Designing a minibinder against ribosomal protein uL22

A lysine in a loop of the target stood out at this site, where the starting binder met it with acidic side chains and a threonine. The target was large ribosomal subunit protein uL22 from an Omnitrophica bacterium, and the binder was a helical miniprotein of 76 residues. All structures and outcomes here were computed, and none was tested at the bench.

Target sequence: MVAKALARYIRISPRKTRLVANYVKGKRVGEALALLTNLNKRPCEFIEELLRSAISNAKRNPDIKEEELFISKLNVDGGPTLKRYRAGSMGRAMMIVHRTSHISIELDLISKPKSQISKEAGKETIGKKIRGRVFKKKTGRSK

Starting binder: SELARVEAMLERVRRDPSDENTVMEVMAAMRHLDNRDELDILRRLRALPISEDMKKQVQLQITLTEDDIAEEEYNQ

That lysine was the target's K41. The binder's fourth helix ran past it, from a nonpolar target patch around L19, Y23, L35 and L39 to the basic R15 and K16.

The first variant, T to W at binder position 65, scored below the starting design. The threonine, on the fourth helix, had hydrogen-bonded to the target's K41, and with tryptophan the binder could not be placed reliably. Losing the hydroxyl or adding a bulky ring may have been responsible.

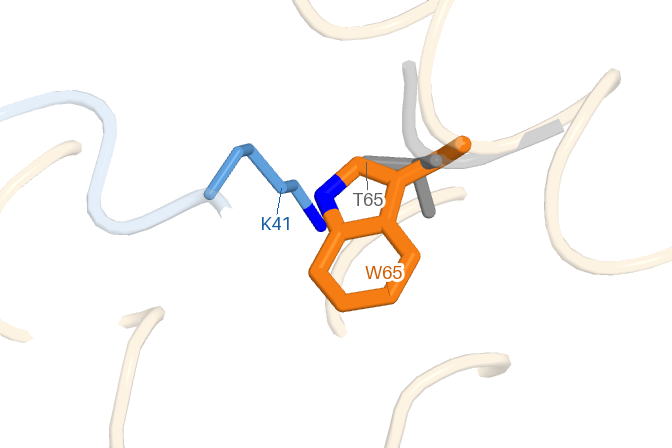
T to W at position 65 near target K41, overlaid on the earlier pose, with the old side chain gray, the new one orange and the target blue. Dashes in these pictures mark polar contacts in a single prediction; the text goes by what most predictions agree on, which may be fewer bonds.

L to Y at position 60 was also predicted to bind worse. The leucine had rested against the target's L19, Y23 and L39, whereas the variant had no dependable pose. A larger ring with a polar tip probably fitted that patch poorly.

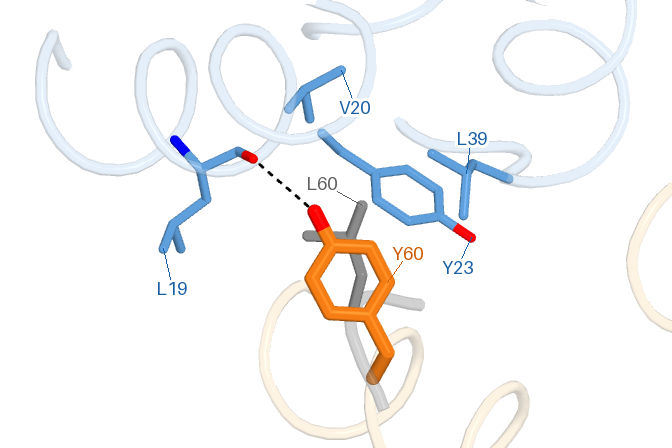
L to Y at position 60, with target L19, V20, Y23 and L39.

D to M at position 67 scored far above the start and became the running best. The aspartate, on the fourth helix, had formed a salt bridge with the target's R15 and leaned on K16. Methionine lay against both, possibly favoring the hydrocarbon stems of these long basic side chains.

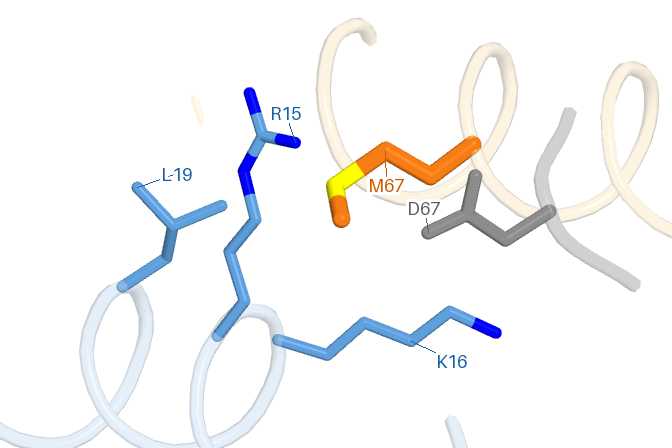
D to M at position 67, with target R15, K16 and L19.

K to I at position 56 with T to R at position 65 scored far below the running best. The binder's K56 had touched the target's Y23, and T65 had bonded to K41. No reliable pose emerged. Arginine may have been repelled by K41, though neither edit was tested alone.

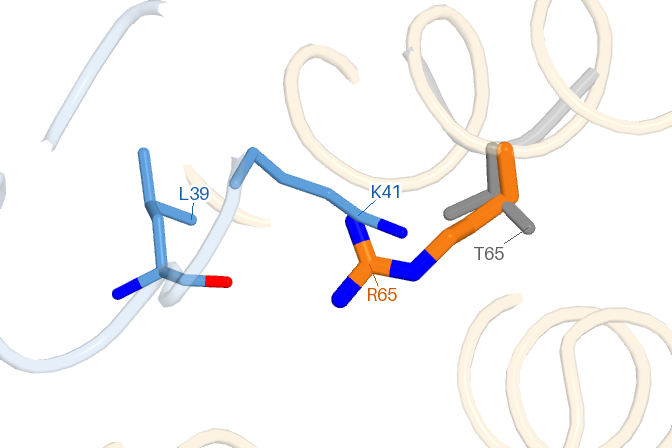
T to R at position 65, overlaid on the earlier pose, with target L39 and K41.

A variant combining D to P at position 68 and E to D at position 71 was predicted to bind far worse. Both original acids had formed salt bridges with the target's K16, and D68 also with K41. The binder's placement became uncertain. Proline removes a charge and tends to break helices, while aspartate shortens the reach, so either could have contributed.

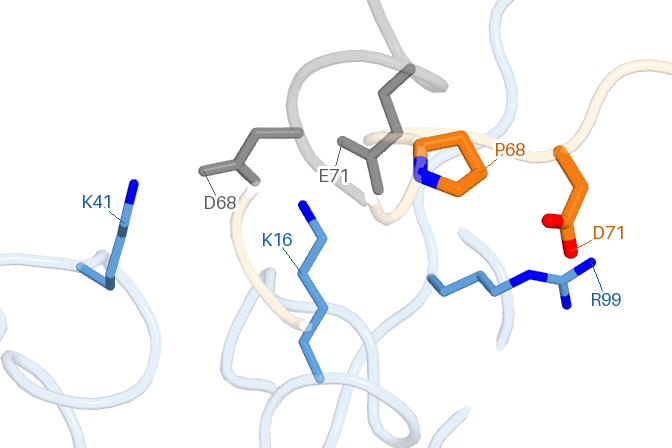
D to P at position 68 and E to D at position 71, overlaid on the earlier pose, with target K16, K41 and R99.

M to Y at position 27 with R to L at position 31 also scored far below the running best, leaving no trustworthy pose. M27, on the binder's second helix, had grazed the target's N38 and L39, and the binder's loop residue R31 had lain against N40. Those asparagines may have suited neither a bulky ring nor a nonpolar leucine.

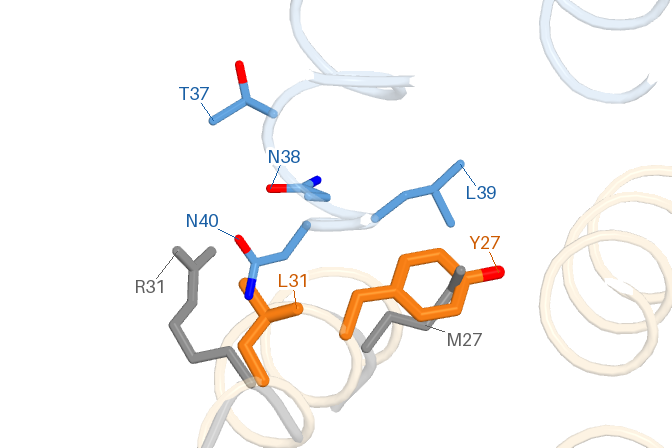
M to Y at position 27 and R to L at position 31, overlaid on the earlier pose, with target T37, N38, L39 and N40.

With M to Q at position 67, predicted binding was far worse. Glutamine kept the contact with the target's K16 but lost R15. It is about as long as methionine, so its polar amide was a likelier cause than its size.

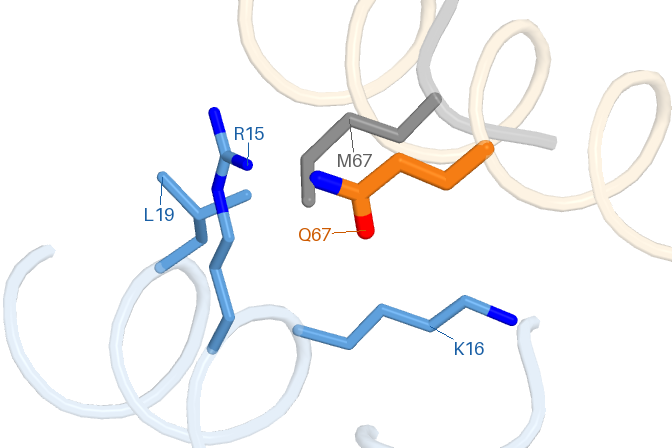
M to Q at position 67, with target R15, K16 and L19.

M to L at position 24 with Q to F at position 57 scored above the running best, and both edits were carried forward. On the fourth helix, phenylalanine kept glutamine's contacts with the target's Y23 and L35 and added N38, L39 and I126, plausibly covering the nonpolar patch better. On the second helix, position 24 traded a faint touch on the target's N38 for contact with I130. The pose also shifted, and the binder's E20 gained a salt bridge with K129.

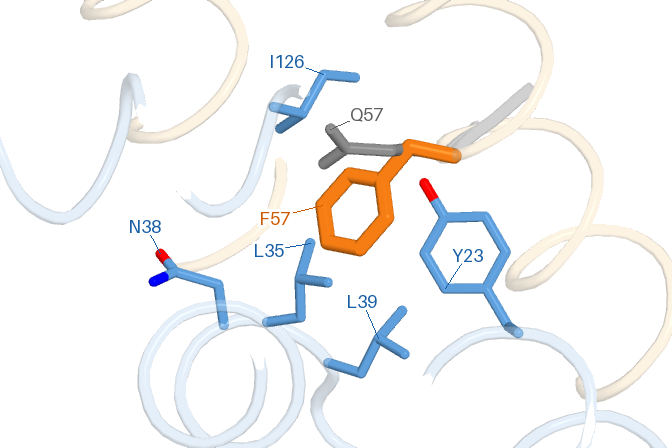
Q to F at position 57, with the old binder overlaid on the new pose and target Y23, L35, N38, L39 and I126.

F to L at position 57 was predicted to bind worse. Leucine still met the target's Y23, L35 and L39 but no longer N38 or I126. Despite new contacts elsewhere, the binder also lost its salt bridge to K129 and a backbone hydrogen bond to R86. This suggested that the broad aromatic ring itself was useful.

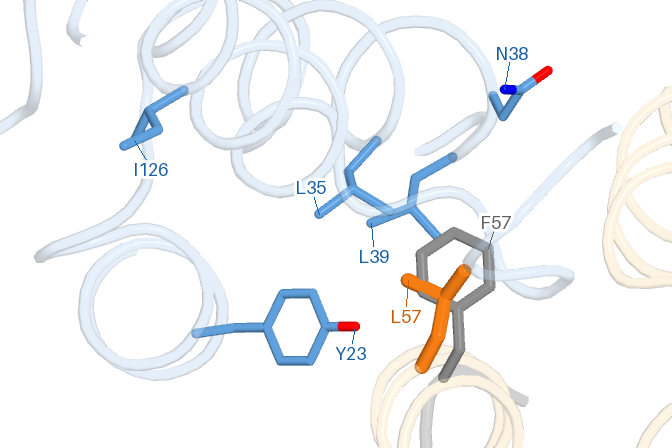
F to L at position 57, with target Y23, L35, N38, L39 and I126.

Together, M to Q at position 54 and D to Q at position 68 scored far below the running best. Position 54 lost its contact with the target's I126, and position 68 gave up its salt bridges to K16 and K41, only brushing K16. Contacts with the target's K129 and I130 went too. Removing an acid between lysines was a plausible cost, but it was not isolated.

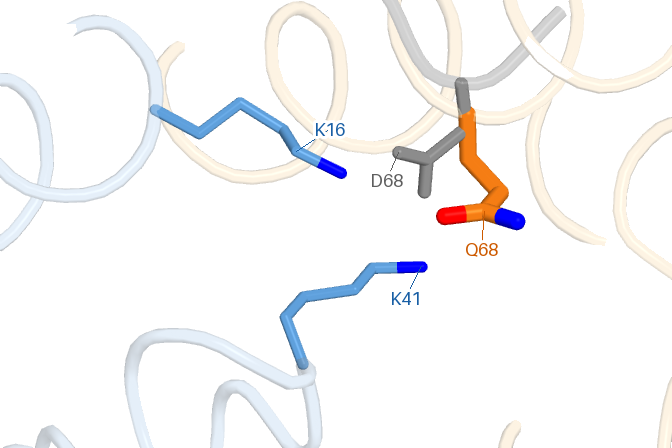
D to Q at position 68, with target K16 and K41.

N to F at position 21 scored about level with the running best and was not kept. The asparagine, on the second helix, had scarcely reached the target's R133, while phenylalanine lay against K129, R133 and F135. The added contacts brought no evident benefit.

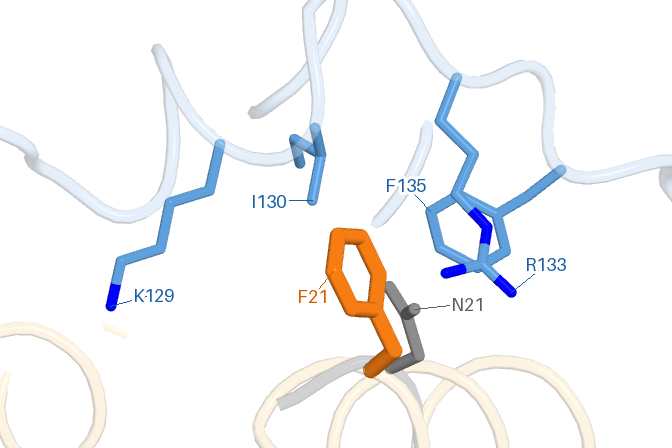
N to F at position 21, with target K129, I130, R133 and F135.

A to G at position 28 with Q to G at position 61 was predicted to bind far better and became the running best. Alanine had made no lasting target contact, but G28, on the second helix, hydrogen-bonded through its backbone to the target's N40 and the backbone of N38. On the fourth helix, position 61 kept only a trace of its contact with L39. The pose shifted, bringing the binder's L24, D53 and L60 to the target's N38, Y23 and V20 respectively, and giving up K129 and R86. Removing side chains may have let the helices settle closer, though neither glycine could be credited alone.

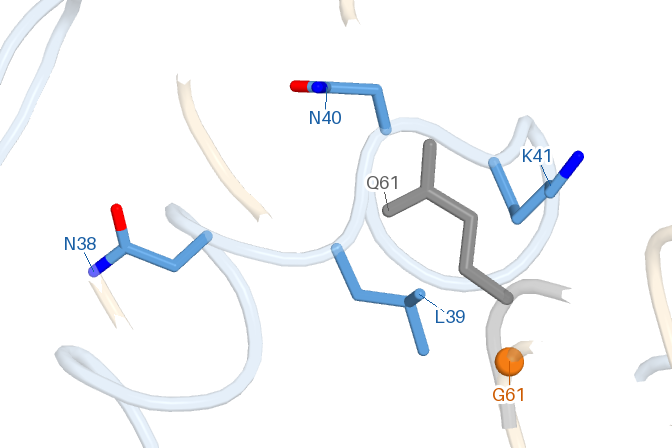
Q to G at position 61, with target N38, L39, N40 and K41.

L to R at position 60 with L to A at position 64 scored far below the new running best, and no convincing pose was found. L60 had sat among the target's L19, V20, Y23 and L39, and L64, a helical turn along, against K16 and K41. Burying a charge and shrinking its neighbor probably disrupted the center of the interface.

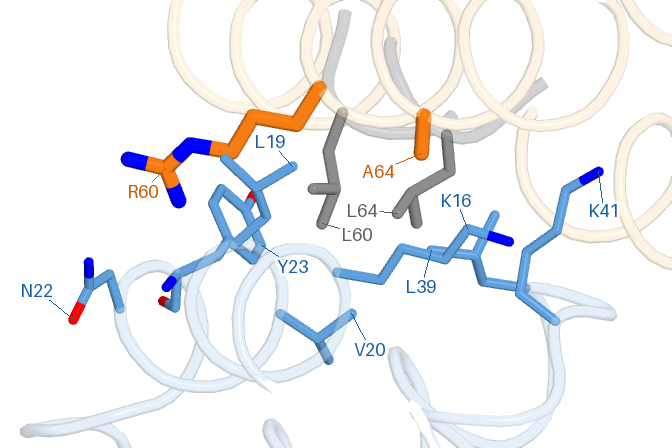
L to R at position 60 and L to A at position 64, overlaid on the earlier pose, with target residues including K16, L19, Y23, L39 and K41.

Predicted binding was worse with L to F at position 64. The ring kept the target's K16 and K41 and added V20 and P43, but the binder's L60 lost V20. The larger side chain may have crowded its neighbor.

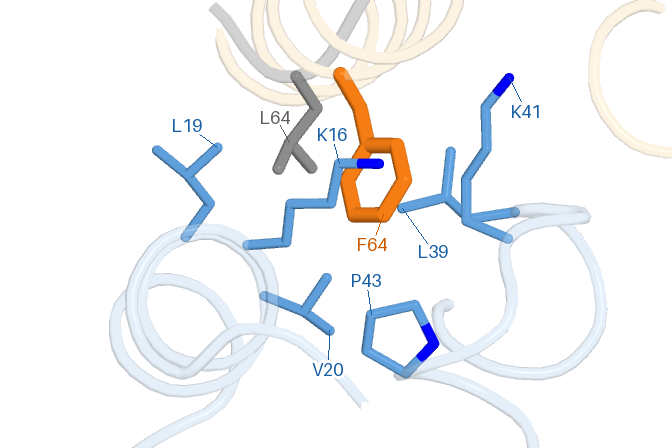
L to F at position 64, with target residues including K16, V20, K41 and P43.

L to V at position 24 left predicted binding about unchanged, so leucine stayed. Valine kept the contact with the target's N38 and added F135, suggesting that either branched nonpolar side chain served.

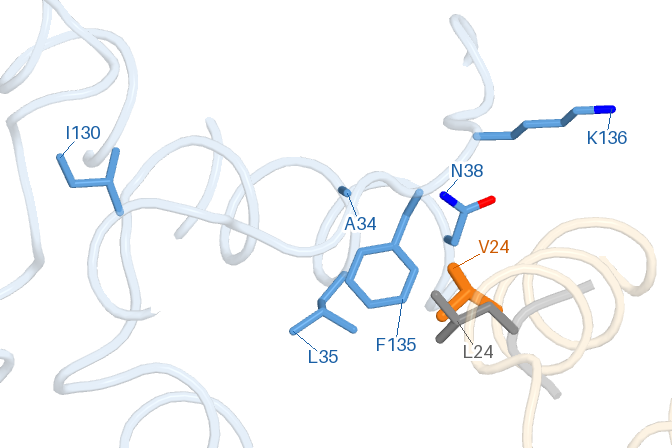
L to V at position 24, with target residues including N38, I130 and F135.

N to T at position 35 with L to D at position 64 scored far below the running best. Position 35, on the third helix, lost a marginal touch on the target's K41. Aspartate at 64 kept K41 but lost K16, and the binder's D68 lost its salt bridge to K41. An extra acid apparently could not replace leucine's packing, although the other edit may have shared the blame.

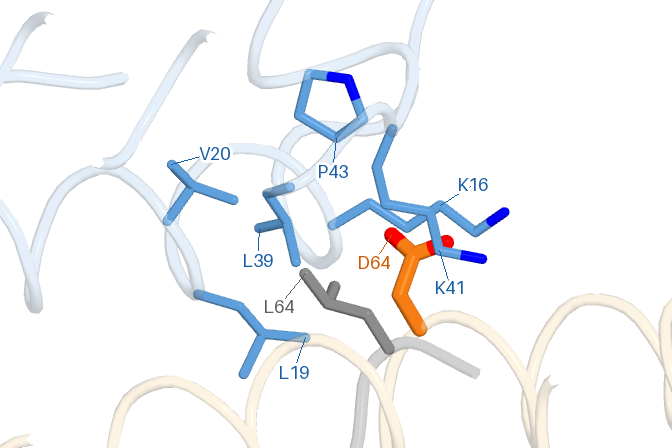
L to D at position 64, with target residues including K16, V20 and K41.

M to S at position 67 scored about the same as the running best and was not adopted. Serine only skimmed the target's K16, where methionine had covered R15 and K16. Methionine's packing therefore seemed dispensable, at least in this later design, and the contacts did not explain why serine was tolerated when glutamine had not been.

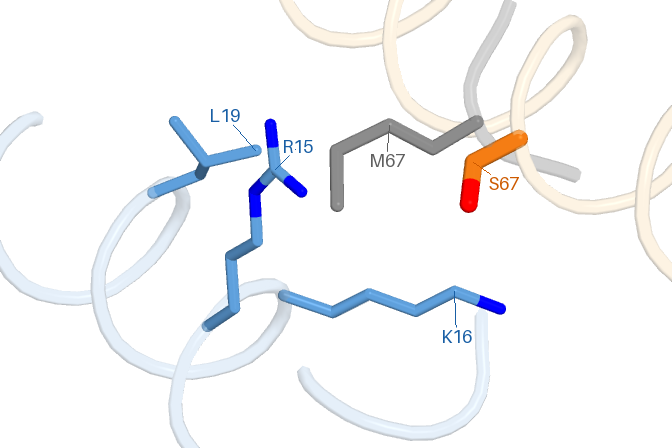
M to S at position 67, with target R15, K16 and L19.

The best design overall carried M to L at position 24, A to G at 28, Q to F at 57, Q to G at 61 and D to M at 67. It scored far above the start, and its interface was predicted with confidence.

Final binder: SELARVEAMLERVRRDPSDENTVLEVMGAMRHLDNRDELDILRRLRALPISEDMKKFVQLGITLTEMDIAEEEYNQ

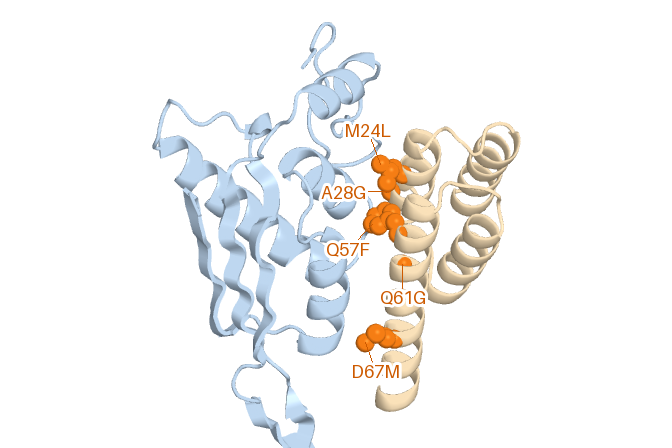
The whole final complex, with the target pale blue, the binder pale orange and side chains that differ from the start as orange spheres.

For this target, the predictions favored a nonpolar center on the binder's fourth helix: an aromatic ring at 57 against the target's Y23, L35 and L39, and leucines at 60 and 64. Beside it, they favored keeping the binder's T65, D68 and E71 as polar partners for the target's K41 and K16. The binder's E38 also paired with K41 but was never edited. Glycines at 28 and 61 were favored as a pair, with backbone hydrogen bonds from 28 to the target's N38 and N40. Position 67 accepted methionine or serine, and position 24 leucine or valine. The predictions argued against aspartate or glutamine at 67, large rings at 60, 64 or 65 and, on the evidence of combined edits only, charges at 60 or 64 or loss of the acid at 68.